Target, N-(5'-phosphoribosyl)anthranilate isomerase from Eubacteriales: MSLIEINKDAKTKVKICGLTSIKDVSLVIREKADYAGMVMFFEKSKRNIFKDKARTLIKPLKEAGINTVAVVVSPSQEQVEIIEEVGFDYIQIHGDLDKELLENIRLPIIRALNLKVADEKIVKEVQELENEDKIFAILFDAGIPGSGKTFDWNSLKKMDIKRKKVFLAGGLNKDNVALAIKTLNPDVVDVSSGVEFDDASIVGKCEEKLVAFIENARKVR

Starting design, a 64-residue minibinder: MSEESKFEKKIQSVVNKIFDALEKSGNQEAAEKFDEIMEPFYKSADLSSIDLDDLEDLAKELGV

Co-folded model of the target and the binder:
Amino acid sequence: MSLIEINKDAKTKVKICGLTSIKDVSLVIREKADYAGMVMFFEKSKRNIFKDKARTLIKPLKEAGINTVAVVVSPSQEQVEIIEEVGFDYIQIHGDLDKELLENIRLPIIRALNLKVADEKIVKEVQELENEDKIFAILFDAGIPGSGKTFDWNSLKKMDIKRKKVFLAGGLNKDNVALAIKTLNPDVVDVSSGVEFDDASIVGKCEEKLVAFIENARKVR
Amino acid sequence: MSEESKFEKKIQSVVNKIFDALEKSGNQEAAEKFDEIMEPFYKSADLSSIDLDDLEDLAKELGV
Repeated sequence: MSLIEINKDAKTKVKICGLTSIKDVSLVIREKADYAGMVMFFEKSKRNIFKDKARTLIKPLKEAGINTVAVVVSPSQEQVEIIEEVGFDYIQIHGDLDKELLENIRLPIIRALNLKVADEKIVKEVQELENEDKIFAILFDAGIPGSGKTFDWNSLKKMDIKRKKVFLAGGLNKDNVALAIKTLNPDVVDVSSGVEFDDASIVGKCEEKLVAFIENARKVR
Repeated sequence: MSEESKFEKKIQSVVNKIFDALEKSGNQEAAEKFDEIMEPFYKSADLSSIDLDDLEDLAKELGV
């Protein structure tokens, strides 16, 4: 018997973002995350890392078959070239992405949209992204900053996305991820601060929260 | 704090010092030595696979 078709339409994948240390990497590999993200060129983020550290951290991730994602805000051509040289599998872009830059990027792009300004402009932008071959996925950043609450996911159900992978980010944690998956059925759930220590002075991923997050995401369906 | 946790914190501390030194200097020879020391970790993802003595020797060579 040969089943060419493996039914995976219910299985949401997990991305852990904002890795900063070899311990974060070890934990993510042990728990078999699907994607691992690193913030680059954004000095305002405590999760920001430099290219040589990124080069070191992606090696064991790639050896383990985990997809590596460089996360940037409004990158320059030079920053994109550095990311491509480091050897990431994907580039996740927040903020500005003009057409000239888009045409020059060789990596598959995860395009992040901030839903805090969601309106008819976001719907139009999604439609344009659906037709752009360089775009691998659309990431909805649906968090409500400073509140500890997530955006109303029901508003995202109206988006008719057929061609691109859908990443859901923003305010996810071990307690709400199952509901997010049941509500939106995204291809990937993406978490950063939601699996970090409650004590903001402690840097890195909290093992207990990360394990629980992945377990709760994978139990759905 | 367990002995394993203390060891992992020491490893991370020394690794971070080496990262900072390499970013500042661009010392290619030291970067290659660092990769050699880290190779067991690249394959195992286990922090305890890293030779702390080798890391500390490299950090000393870099002045950190």

The site was mostly helical. Target Ile22, Val25, Ile29 and Pro60 offered nonpolar surface, alongside Ser26, Thr56, Asp52 and a loop carrying Phe50. Target Lys23, Lys53 and Lys59 supplied positive charge. The starting binder met this surface with two helices and a loop. Its Val15, Phe41 and Leu47 gathered around target Ile22, while its Phe19 and Tyr42 lay against target Thr56. The structures were modeled, and every binding effect below is a prediction drawn from them rather than a measurement.

The first mutant changed binder asparagine 16 to aspartate, aspartate 35 to glutamate, tyrosine 42 to phenylalanine and serine 49 to alanine. Computed binding was far weaker than for the starting design, which remained the baseline. The binder adopted a different pose, losing the salt bridge from position 35 to target Lys59 and the ring packing at 42, while Ala49 made a backbone hydrogen bond to target Thr56. No single edit could be blamed.

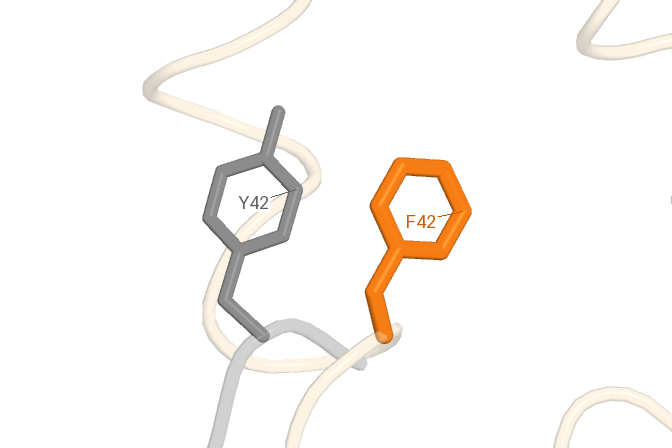
Tyrosine 42 to phenylalanine, with the old binder laid onto the new pose, the old side chain gray and the new orange; target residues, blue in close-ups, are too distant to appear. In every panel, a dashed line is a polar contact in that particular model; some don't hold up in repeat predictions, and the text doesn't count them.

Next, lysine 9 went to aspartate in the binder's first helix. The modeled interface was likely better than the baseline's. Lys9 had held no steady contact, whereas Asp9 formed a salt bridge with target Lys23, plausibly turning repulsion into attraction. Binder Gln12 also gained packing against target Ser21 and hydrogen bonds to the backbone of target Ile22 and Lys23. This mutant became the baseline.

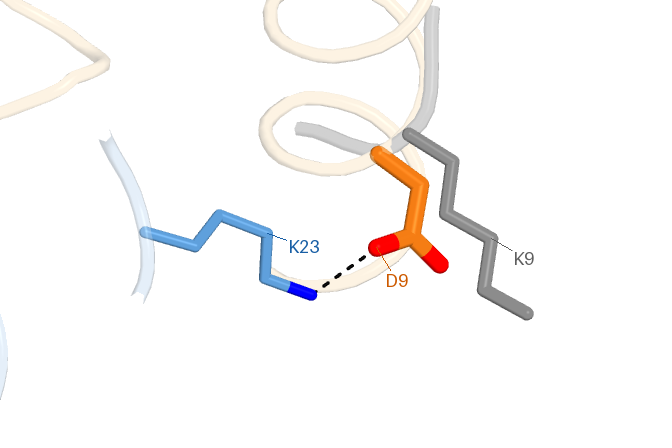
Lysine 9 to aspartate, with target Lys23.

Asparagine 16 to aspartate, leucine 22 to isoleucine, glutamate 23 to lysine and alanine 31 to leucine came together. They probably tightened binding, according to the prediction, and all were carried forward. Leu31 reached from the second helix to target Asp52, which alanine had not engaged. Binder Lys23 lay against target Phe50 as the glutamate had, Asp16 grazed target Lys53, and binder Ile22 grazed target Phe50 and Asp52. Wider coverage of this patch may explain the gain, though no edit was isolated.

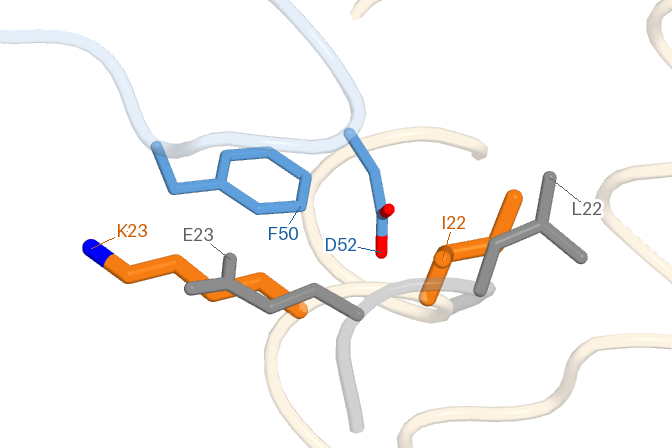
Glutamate 23 to lysine and leucine 22 to isoleucine, with target Phe50 and Asp52.

Tyrosine 42 to phenylalanine, in the binder's second helix, was then tried alone. It seemed neutral for predicted binding and was not kept. Either ring rested on target Thr56, Lys59 and Pro60, suggesting that the hydroxyl added little. Binder Phe41 picked up target Val25, while Gln12 lost target Ser21.

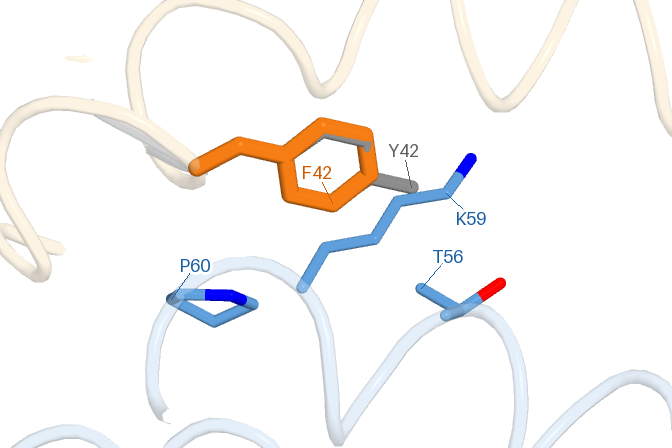
Tyrosine 42 to phenylalanine, with target Thr56, Lys59 and Pro60.

The binder bearing serine 13 to glutamate, valine 14 to isoleucine, lysine 23 to glutamate and aspartate 35 to glutamate was predicted to engage the target far less tightly than the baseline. Positions 13 and 14 stayed out of contact. Glu35 kept the bridge to target Lys59 and added a hydrogen bond to target Thr56, and Asp16 bridged to target Lys53. However, binder residues 19 and 23 both left target Phe50, and Phe34 left target Thr56. The new polar contacts apparently did not make up for the lost packing.

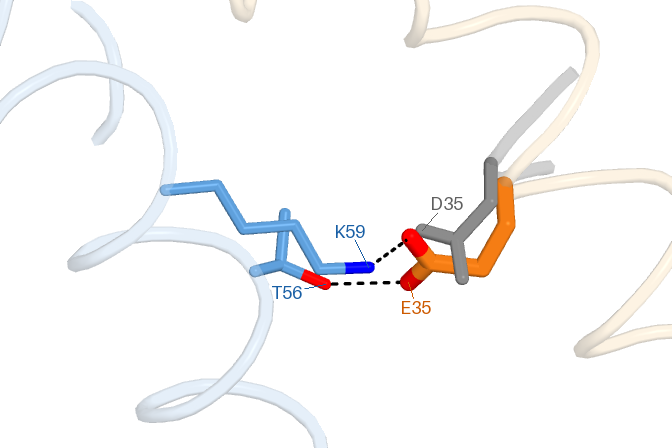
Aspartate 35 to glutamate, with target Thr56 and Lys59.

A mutant combining binder glutamate 8 to alanine, aspartate 9 to glutamate, lysine 23 to leucine and isoleucine 50 to leucine showed a large loss in predicted affinity. Glu9 preserved the bridge to target Lys23, and binder positions 8 and 50 remained marginal. Binder Leu23 lost the contact with target Phe50, which may have mattered, but the contacts did not fully explain so large a drop.

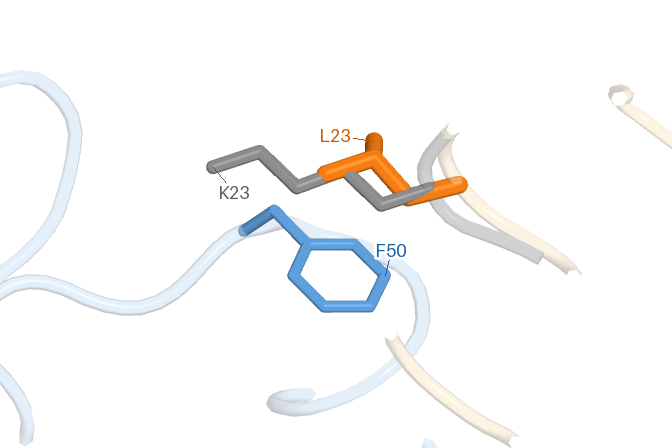
Lysine 23 to leucine, with target Phe50.

For binder valine 15 to tyrosine, aspartate 16 to glutamine, phenylalanine 19 to glutamine and tyrosine 42 to threonine, the computation gave far weaker binding. The mutant could not be placed reliably, so only the old contacts offered clues. Phe19 had covered target Phe50, Lys53 and Thr56, and its ring was removed along with that of Tyr42. Tyr15 may also have been too bulky for valine's place against target Ile22.

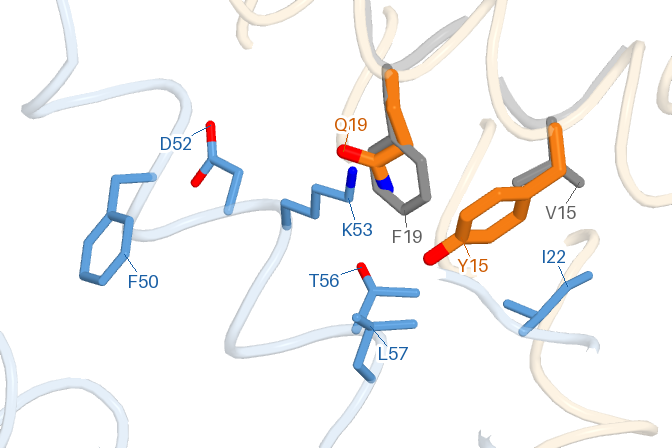
Phenylalanine 19 to glutamine and valine 15 to tyrosine, with target residues including Ile22, Phe50, Lys53 and Thr56.

With binder tyrosine 42 to serine alone, the modeled interface was likely worse than the baseline's. Serine only brushed target Lys59, Pro60 and Glu63, and no longer reached target Thr56. Set beside the neutral phenylalanine edit, this pointed to the ring as the useful part of tyrosine.

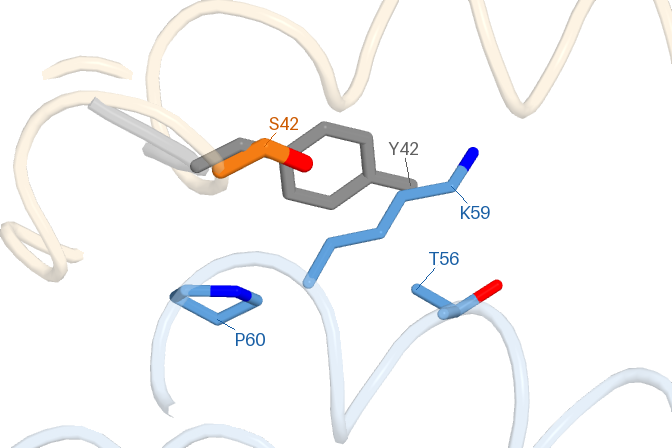
Tyrosine 42 to serine, with target Thr56, Lys59 and Pro60.

Another mutant took binder aspartate 16 to glutamate, lysine 23 to isoleucine, phenylalanine 41 to histidine and lysine 43 to proline. By prediction, it probably bound far less tightly. No dependable pose emerged. Phe41 had sat against target Ile22, Ser26 and Pro60, a largely nonpolar surface that may suit histidine poorly, and proline could have disturbed the second helix.

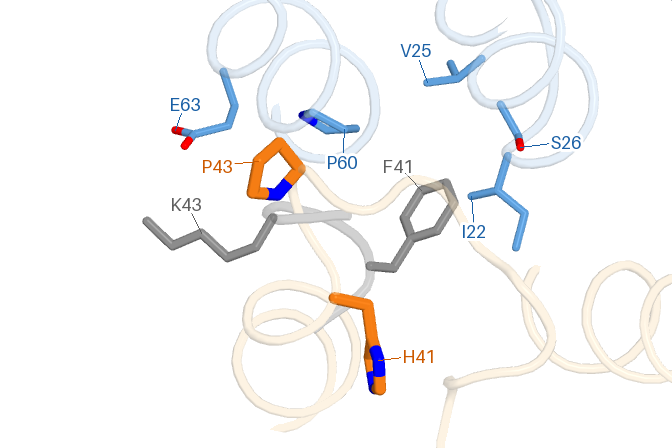
Phenylalanine 41 to histidine and lysine 43 to proline, laid onto the earlier pose, with target Ile22, Val25, Ser26, Pro60 and Glu63.

Binder glutamate 8 to tyrosine, glutamine 12 to lysine, valine 15 to phenylalanine and isoleucine 50 to methionine together seemed to hurt predicted binding badly. The binder's placement became uncertain. Gln12 had hydrogen-bonded to the target backbone, and lysine there would bring positive charge near target Lys23. Phe15 may have crowded target Ile22.

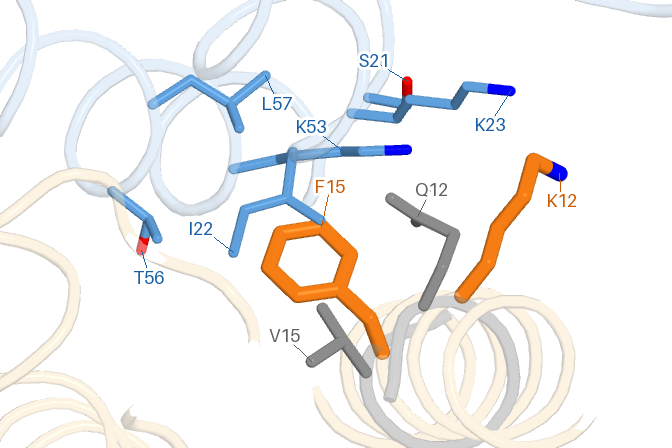
Glutamine 12 to lysine and valine 15 to phenylalanine, with target residues including Ser21, Ile22 and Lys23.

Carrying isoleucine 11 to tyrosine, leucine 31 to tyrosine, tyrosine 42 to asparagine and alanine 45 to methionine, the binder was expected to hold the target far less tightly than the baseline. Its new contacts could not be read with confidence. Ala45, in the loop, had made a backbone hydrogen bond to target Ser26 and touched target Ile29, a close approach that might not accommodate methionine. The ring at 42 was also gone.

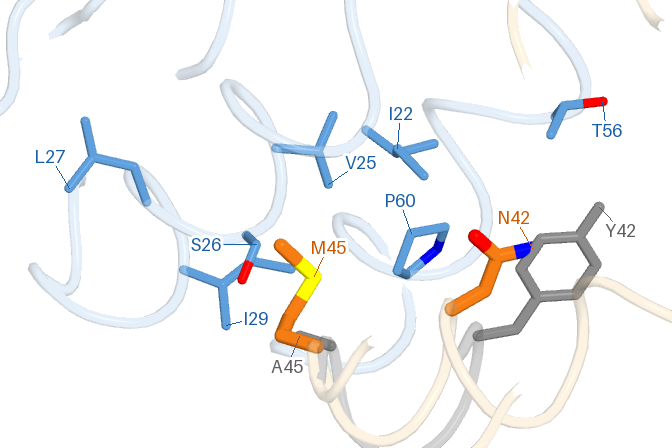
Tyrosine 42 to asparagine and alanine 45 to methionine, laid onto the earlier pose, with target residues including Ser26, Ile29, Thr56 and Pro60.

Binder valine 15 to isoleucine, phenylalanine 19 to arginine, isoleucine 22 to valine and leucine 31 to alanine brought a large loss in computed affinity. The pose changed: position 15 left target Ile22, Ala31 made no steady contact, and Arg19 lay against target Arg55 with a hydrogen bond to target Thr56. Giving up the packing around target Phe50 and Asp52 may have driven the move.

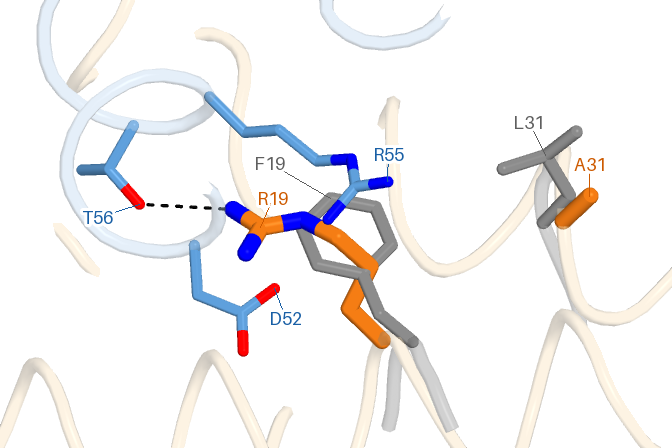
Phenylalanine 19 to arginine and leucine 31 to alanine, with the old binder laid onto the new pose beside target Asp52, Arg55 and Thr56.

For binder aspartate 9 to proline alone, computed binding was weaker. The salt bridge to target Lys23 disappeared, and Gln12 lost its packing against target Ser21 and Lys23. This supported a role for the acid, although proline may also have distorted the first helix.

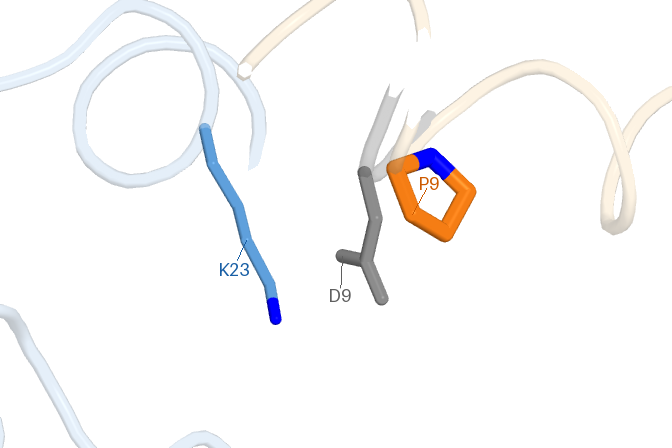
Aspartate 9 to proline, with target Lys23.

With binder tyrosine 42 to glutamate, the predicted interface was likely far worse than the baseline's. This one edit left no trustworthy pose. Although target Lys59 was nearby, glutamate fared worse than serine, perhaps because a charge was costly to bury where the ring had covered target Thr56 and Pro60.

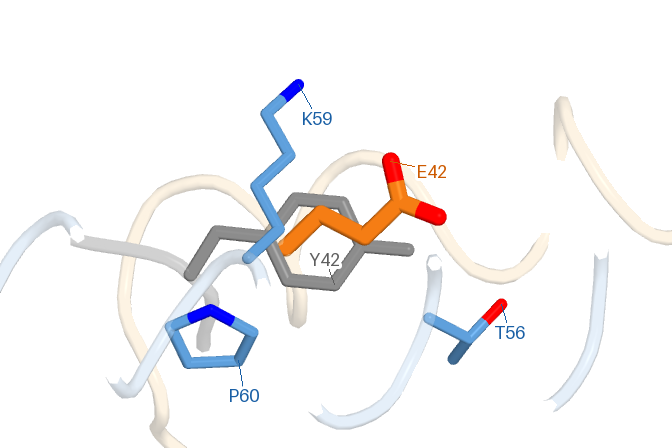
Tyrosine 42 to glutamate, with target Thr56, Lys59 and Pro60.

Valine 15 to tyrosine, phenylalanine 41 to asparagine, tyrosine 42 to alanine and leucine 47 to methionine probably left the modeled binder holding on far more weakly. No bound arrangement was convincing. Binder Val15, Phe41 and Leu47 had all enclosed target Ile22, so altering them together, while removing the ring at 42, likely dismantled the nonpolar center of the interface.

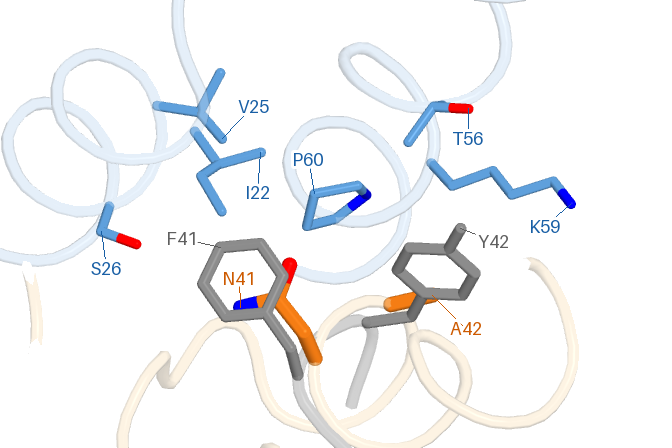
Tyrosine 42 to alanine and phenylalanine 41 to asparagine, with target Ile22, Val25, Ser26, Thr56, Lys59 and Pro60.

Binder glutamate 4 to lysine, phenylalanine 7 to lysine, glutamine 12 to asparagine and tyrosine 42 to phenylalanine together seemed to help predicted binding, and this mutant became the baseline. Neither new lysine made a steady contact. Asn12 kept the hydrogen bond to the backbone of target Lys23, though not that to target Ile22, and Phe42 rested on target Thr56 and Lys59. Asp16 gained a salt bridge with target Lys53, while Phe34 left target Thr56. That bridge had also appeared in a mutant predicted to be much weaker, so the contacts left the gain largely unexplained.

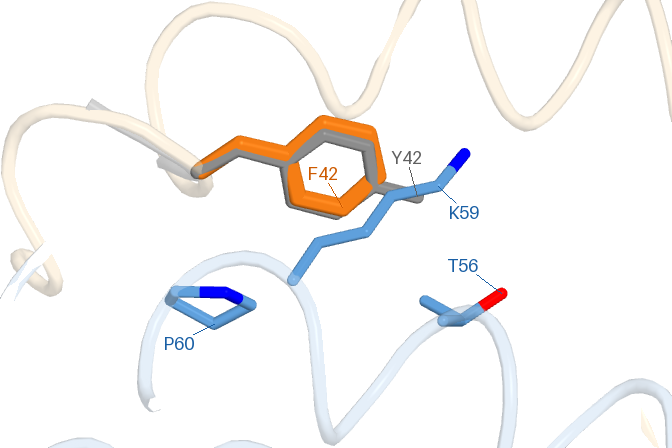
Tyrosine 42 to phenylalanine, with target Thr56, Lys59 and Pro60.

The binder bearing asparagine 12 to methionine, isoleucine 22 to arginine, leucine 31 to asparagine and aspartate 35 to tryptophan was predicted to engage the target far less tightly than the new baseline. It could not be positioned with confidence. Methionine's side chain could not replace the hydrogen bond from Asn12 to the target backbone, and Asn31 may have forfeited leucine's packing against target Asp52.

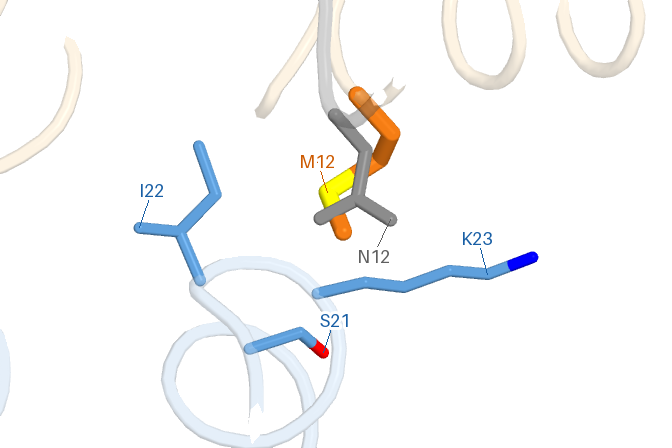
Asparagine 12 to methionine, with target Ser21, Ile22 and Lys23.

The best design overall carried Lys4, Lys7, Asp9, Asn12, Asp16, Ile22, Lys23, Leu31 and Phe42. Its interface was modeled confidently, and its predicted binding was far better than that of the start.

Final design: MSEKSKKEDKINSVVDKIFDAIKKSGNQEALEKFDEIMEPFFKSADLSSIDLDDLEDLAKELGV

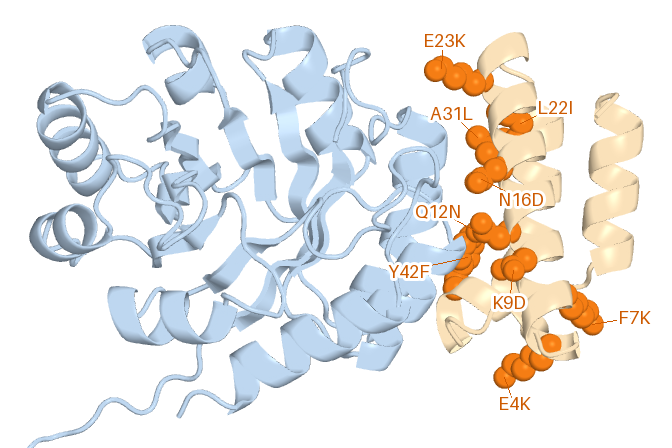
The whole final complex, with the target pale blue, the binder pale orange and side chains that differ from the start as orange spheres.

The predictions favored a binder that surrounded target Ile22 with nonpolar side chains: a compact Val15, plus Met38, Phe41 and Leu47. They favored an aromatic ring at binder position 19, over target Phe50, Lys53 and Thr56, and either tyrosine or phenylalanine at 42. Around this center, the clearest gain came from an acid at 9 facing target Lys23. The best design also had an amide at 12 for the target backbone, aspartate at 16 for target Lys53, lysine at 23 against target Phe50, leucine at 31 against target Asp52, and a small alanine at 45 beside target Ser26 and Ile29.

Single edits argued against serine or, especially, glutamate at binder position 42, and against proline at 9. Bulky rings at 15, polar replacements at 19 or 41, and removal of the lysine at 23 also looked worth avoiding, though that evidence came only from combined edits.